# Reshaping a nanobody against a DUF3795 domain-containing protein

The target was a DUF3795 domain-containing protein: MNKKSPIKPILIAYCGMNCAICFGYLRKKNKCPGCRSRKNISKPNSCYKCKIVVCSKRNTNGYKFCFSCGRHCLRLKQLDKRYRTKYNMSMLENLADIKRLGIKKFVKNEIKRWTCKKCGGTICVHKKYCYSCGK

The starting nanobody was: QVQLVESGGGLVRTGGSLRLSCAASGSTFYPYRMKWYRQAPGLQREWIATIYIDGSTEYASSVEGRFTGSRENEETVYLYLNNLEPEDTAVYYCEVRLGGPYPRYWGQGTQVTVSS

Backbone model:
């Protein structure tokens, strides 16, 4: 019985963000479909026009993750800094882990990382407690 | 709150071995990643090993081949220190990163002293 975790490879964004732990994805209504979805409905405005999602170099070369680009663009650095400082989560760290471990092993680790030990719910990166049990 | 307890330090001769342990407790969230650092007198704290929750490991080049990390369970890891040299003398610290948006937590450290 492991159908409860929403964390899947398709929800790991090009930049290393885990969309499955984002409030926009976890909320009950108007759920964001994830950064890799071509459906823009319910994406926040800043995500709809994200320079990484629309990046021509990444799209033309078919890169599945930004670590294949060979450099860290300003948008990626800004996202990483914001998440590291506000949410103790790093896009650059995730990208390095994906490159070293591969996406399947990375996702298994992400499920453990973002599953509440007490109730089994998925922890939202934007909250300071488990969204499901309030702890 | 989260508590980290390192143990296993001591005095050994050059070429000797020790096993350090780090146990985490008091958290609603899994210790997703546990790391070992060391700090020699007068120097900056140096990363030496990472042990992931699935048991995979990563080492600094200065210790690769001599030190081996392993996990006993989701909350306890070991660091085996082999072929110790006087330059390995340091306080060894465990650092844990929990799931969720929590800061990193540090233990109090355990002293390793390698005599020449």
């Amino acid at each position: 019985m492991n159908k409860k975790s929403p964390i899947k490879p398709i929800l790991i964004a090009y930049c290393g963000m885990n969309c499955a732990i984002c409030f926009g994805y976890l909320r009950k209504k108007n759920k964001c479909p994830g950064c890799r979805s071509r459906k823009n409905i319910s994406k926040p405005n800043s995500c709809y026009k994200c320079k990484i999602v629309v990046c021509s170099k990444r799209n033309t070369n078919g890169y599945k993750f930004c670590f294949s680009c060979g450099r860290h663009c300003l948008r990626l650095k800004q996202l990483d800094k914001r998440y590291r400082t506000k949410y103790n989560m790093s896009m650059l760290e995730n990208l390095a882990d994906i490159k070293r471990l591969g996406i399947k092993k990375f996702v298994k680790n992400e499920i453990k990382r973002w599953t509440c030990k007490k109730c089994g719910g998925t922890i939202c990166v934007h909250k300071k407690y488990c969204y499901s049990c309030g702890k | 709150q989260v508590q980290l307890v390192e143990s296993g330090g001591g005095l050994v001769r050059t070429g000797g071995s020790l096993r350090l342990s780090c146990a985490a407790s008091g958290s609603t969230f899994y210790p997703y990643r546990m790391k070992w650092y060391r700090q020699a007198p007068g120097l900056q704290r140096e990363w030496i090993a990472t042990i992931y929750i699935d048991g995979s490991t990563e080492y600094a080049s200065s210790v690769e081949g001599r030190f081996t990390g392993s996990r006993e369970n989701e909350e306890t890891v070991y660091l085996y220190l082999n072929n110790l040299e006087p330059e390995d003398t340091a306080v060894y610290y465990c650092e844990v990163r929990l799931g969720g948006p929590y800061p990193r937590y540090w233990g109090q450290g355990t002293q390793v002293t390698v005599s020449s």

The structures and binding changes described here came from computed predictions of each variant's interface, not from measurements.

## CDR1

Step 1 made S27->I in the nanobody's CDR1 (numbering runs sequentially along each chain). The starting design could not be placed reliably on the target, so S27 had no assignable partners. The variant ranked lower. It too lacked a dependable pose, leaving no contacts to explain the drop.

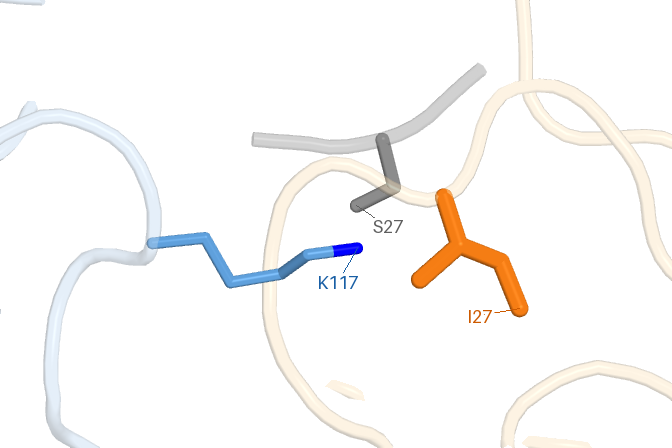
S27->I near target K117, with the old side chain in gray, the new one in orange and target residues in blue. Here and below, any dashes link polar atoms that lie close in one sampled model; only those that persist from model to model count as bonds in the text.

Step 2, R33->S, removed a positive charge from CDR1, again at a position without known contacts. Predicted binding was weaker, and the placement stayed uncertain.

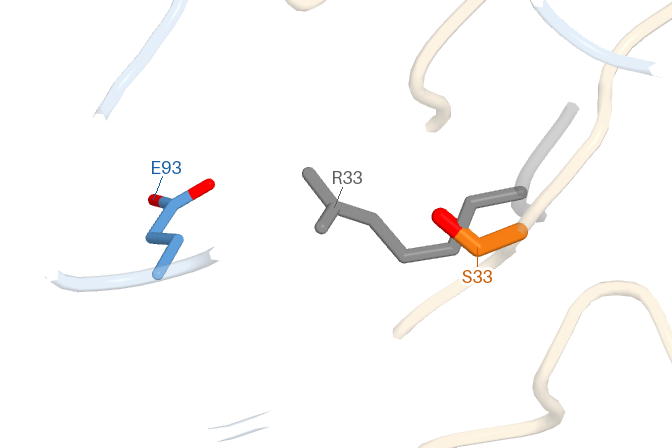
R33->S with target E93.

Step 3 enlarged a CDR1 ring with F29->W. It ranked about level with the start and docked no more convincingly, so the starting design remained the incumbent, the best so far.

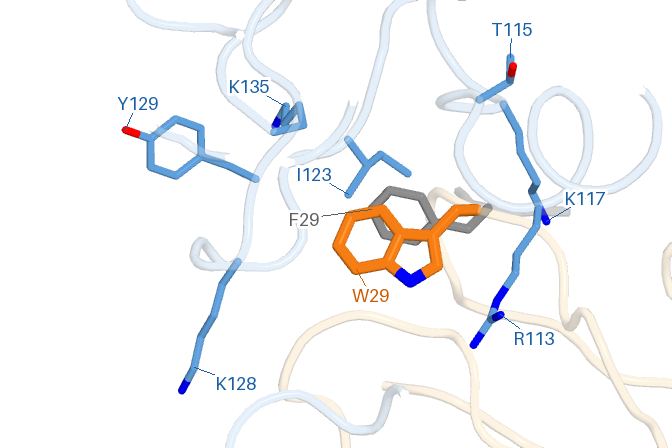
F29->W with target residues including K117, I123 and K135.

## Across the three loops

Step 4 combined Y30->F/Y52->W/E58->V/P103->G, spanning all three loops of the still unplaced nanobody. This variant ranked higher and became the incumbent.

A defined pose now emerged. In CDR1, F30 rested against target K117, while W52 in CDR2 lay across target D97, L101 and N109. V58 in CDR2 only grazed target R100, as G103 in CDR3 did target N88. The two aromatics plausibly helped seat the nanobody, but no substitution could be credited individually.

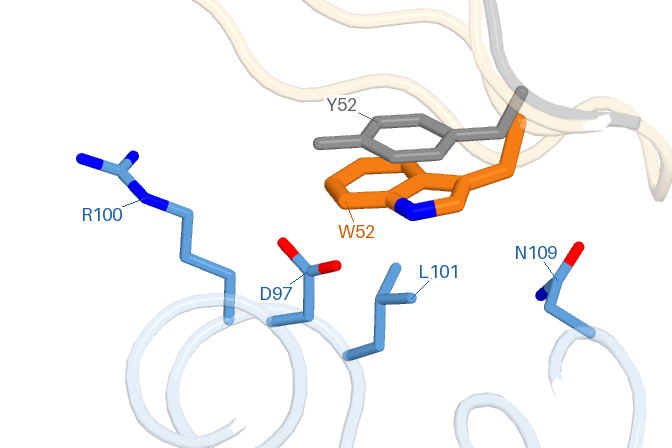
Y52->W with target D97, R100, L101 and N109.

Step 5 tried V58->Y, replacing the CDR2 valine that brushed target R100. Predicted binding was far weaker, and valine stayed. The reliable pose vanished, suggesting that this spot could not accommodate a large ring.

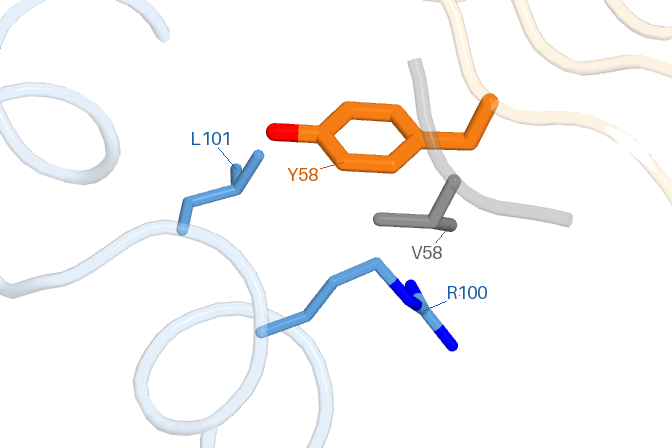
V58->Y with target R100 and L101.

Step 6 made R97->Y in CDR3, where the arginine formed a salt bridge with target E93 but also sat near the positive target R113. The design ranked worse and was dropped. Tyrosine scarcely reached E93, so losing the bridge probably cost more than easing the repulsion gained.

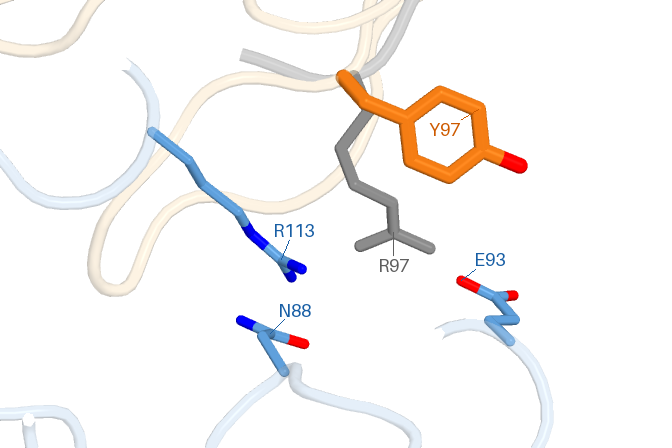
R97->Y with target N88, E93 and R113.

Step 7, F29->Y, added a hydroxyl to the CDR1 ring lying against target I123. It ranked far higher and took over as the incumbent.

Y29 still met I123, and the new contacts appeared elsewhere: nanobody F30 extended onto target K112 and T115, and nanobody D54 settled against target K108. The tyrosine may have adjusted how the loops sat, although its own contact did not explain so large a gain.

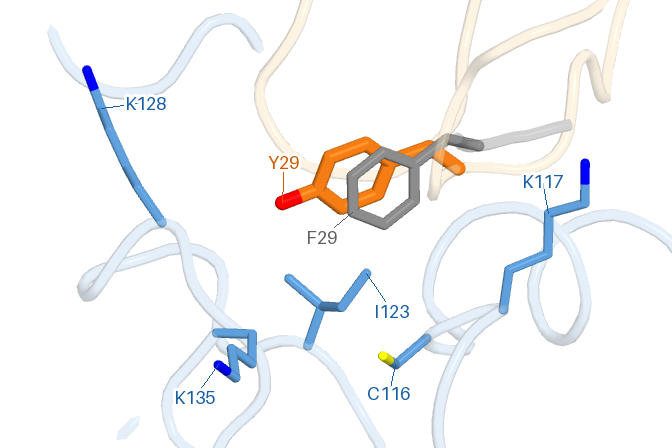
F29->Y with target residues including K117, I123 and K135.

## CDR2 and CDR3

Step 8 introduced I53->L in CDR2. The isoleucine leaned on target K112, and its backbone hydrogen-bonded to target N109. Predicted binding weakened, so isoleucine was retained. Leucine preserved both contacts, but nanobody R97 lost a hydrogen bond to the backbone of target N88. Moving the side chain's branch point may have subtly altered the fit farther away.

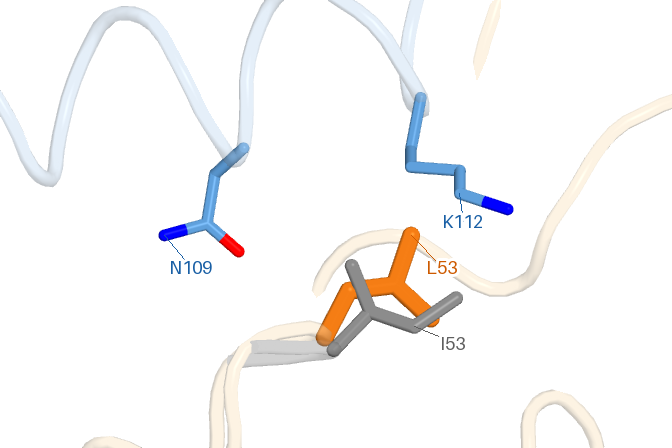
I53->L with target N109 and K112.

Step 9, R97->L, replaced the CDR3 arginine that paired with target E93 and bonded to the target's N88 backbone. The variant ranked below the incumbent. Leucine could make neither interaction and merely skimmed target R113.

Nanobody Y32, W52 and S56 picked up contacts, but S27 and T28 lost their backbone hydrogen bonds to target K117, and F30 left target T115. As with tyrosine, an uncharged side chain seemed a poor trade for the salt bridge.

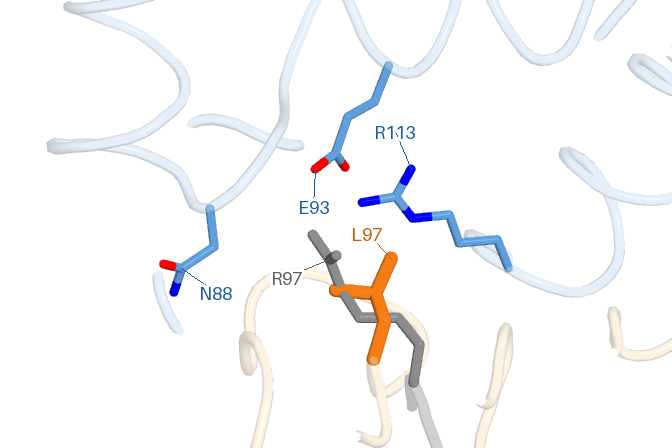
R97->L with target N88, E93 and R113.

## The wider binding face

Step 10 made Y29->V/S56->K/G99->L/P101->G. Y29 had rested on target I123, S56 had lightly touched target L101 and K105, and G99 had grazed target R113. P101 in CDR3 had lain against target K128, with a backbone hydrogen bond to target N88.

The combination ranked far worse and was discarded. It had no trustworthy pose. Possible causes included losing the ring, putting lysine near a target lysine, and changing CDR3's flexibility, but their effects could not be separated.

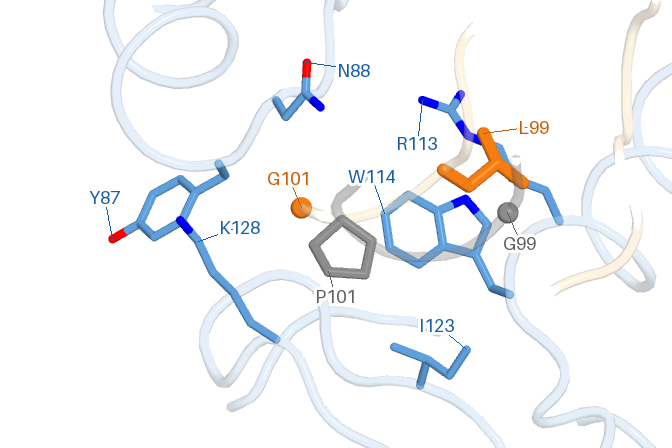
P101->G and G99->L laid onto the incumbent's pose, with target residues including N88, R113 and K128.

Step 11 combined T28->E/F30->Y/Y32->Q/W52->Q. T28 had shared a backbone hydrogen bond with target K117, and F30 had covered target K112, T115 and K117. Y32 had both pressed against and hydrogen-bonded to target R113, while W52 had spanned target D97, L101 and N109. Predicted binding fell sharply, and the incumbent stood.

The pose shifted. E28 only brushed target K117 and K118, Y30 kept just K117, and Q52 hydrogen-bonded to D97, while Q32 preserved both interactions with R113. Nanobody K35 gained a salt bridge to target E93, but I53 and D54 lost their backbone bonds to target N109. The new polar contacts apparently could not make up for the lost packing and backbone bonds.

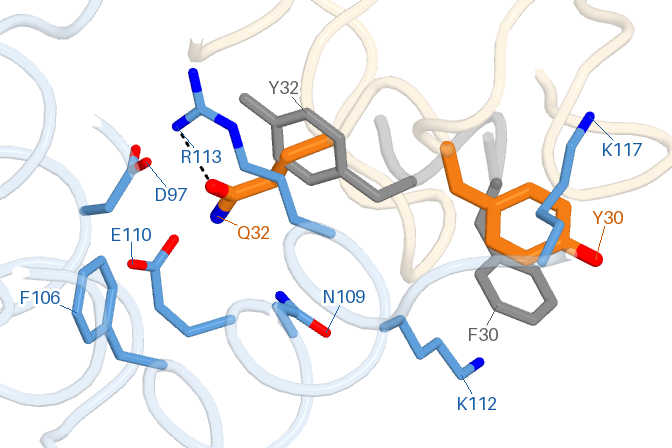
F30->Y and Y32->Q with target residues including K112, R113 and K117.

## Around target K117

Step 12 tested T28->Q, at the CDR1 residue whose backbone paired with that of target K117. The ranking was essentially unchanged, and threonine stayed. Glutamine kept the pairing, although neighboring S27 lost its own bond to K117. A contact made through the main chain probably left some freedom in the side chain.

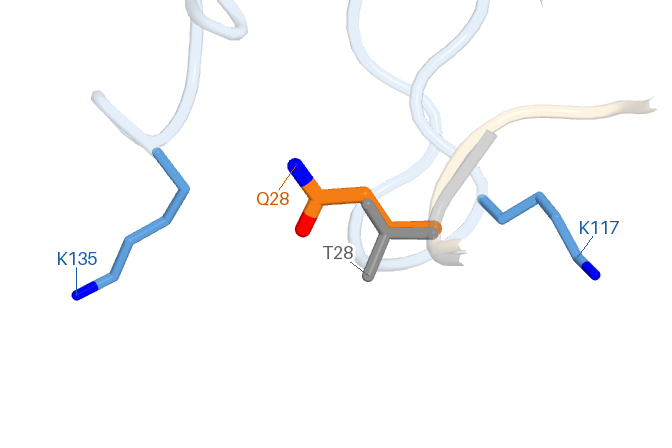
T28->Q with target K117 and K135.

Step 13, F30->L, exchanged the CDR1 ring covering target K112, T115 and K117 for a smaller, branched hydrophobe. It ranked far lower and was set aside.

Leucine reached only K117. The backbone bonds from nanobody S27 and T28 to that lysine disappeared, as did the contact between nanobody D54 and target K108. Lysines offer long hydrocarbon stems beneath their charges, and a flat ring across them likely braced the surrounding loop.

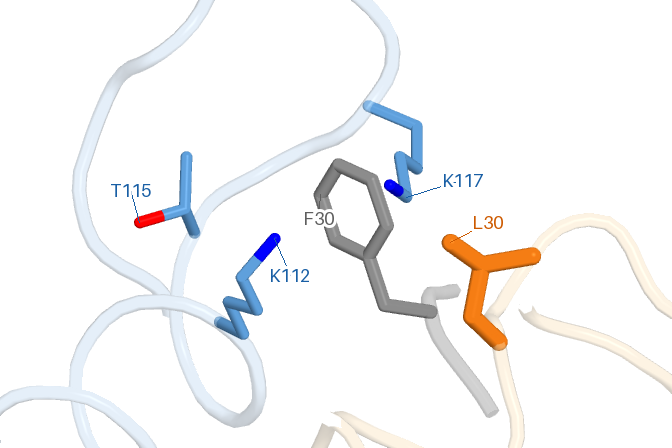
F30->L with target K112, T115 and K117.

## Around target R113

Step 14 repeated R97->Y, now on the incumbent carrying Y29. The arginine, close to target R113, had engaged target E93 and the target's N88 backbone. Predicted binding was much weaker, so arginine remained. Tyrosine found no stable partner, and nanobody I53 lost its backbone bond to target N109, reinforcing the inference that the salt bridge helped hold the interface together.

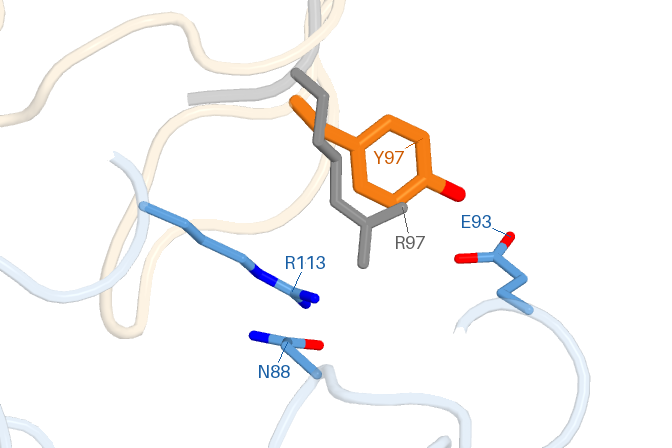
R97->Y with target N88, E93 and R113.

Step 15 made Y32->W in CDR1, where tyrosine lay against target R113 and hydrogen-bonded to it. The variant ranked better and became the incumbent. Tryptophan kept the packing without that hydrogen bond, and nanobody S27 lost its backbone bond to target K117. The broader ring may have suited arginine's flat, charged end, though the contacts alone did not account for the gain.

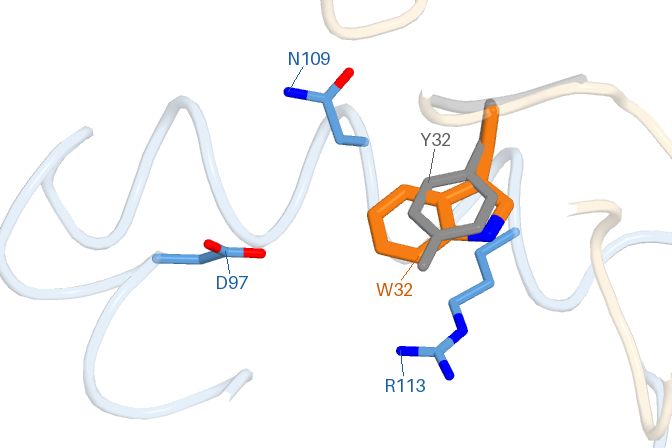
Y32->W with target D97, N109 and R113.

## The whole interface

The best design carried F29->Y/Y30->F/Y32->W/Y52->W/E58->V/P103->G. It ranked far above the start and had a confidently predicted interface.

Its sequence was: QVQLVESGGGLVRTGGSLRLSCAASGSTYFPWRMKWYRQAPGLQREWIATIWIDGSTVYASSVEGRFTGSRENEETVYLYLNNLEPEDTAVYYCEVRLGGPYGRYWGQGTQVTVSS

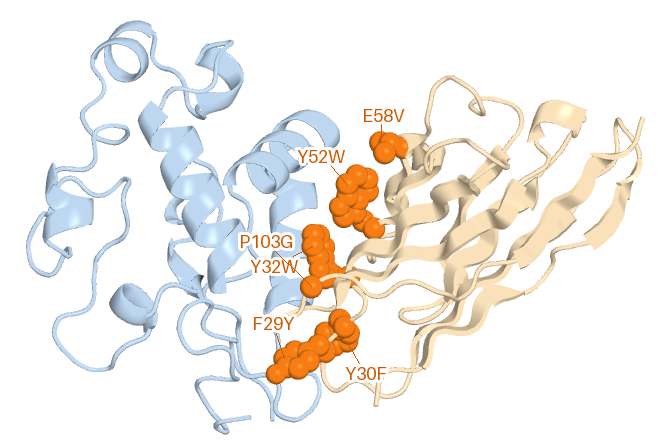
The final complex, with the target in pale blue, the nanobody in pale orange and side chains that differ from the start as orange spheres.

Against this lysine- and arginine-rich site, the predictions favored aromatic side chains: Y29 on target I123, F30 across target K112, T115 and K117, W32 on target R113, and W52 over target D97, L101 and N109. Hydrogen bonds tied Y29 to the backbone of target K135, and linked the nanobody's own backbone to the target at T28 (K117), I53 and D54 (N109), G100 (R113) and P101 (N88).

They also favored matched charges. Nanobody R33 bridged to target E93 and D97, and R97 to E93, while framework E74 and E75, never varied, paired with target K112 and K117.

Position 28 tolerated glutamine, but the predictions argued against replacing either arginine, putting isoleucine at 27, using leucine at 30 or 53, or exchanging the compact valine at 58 for tyrosine.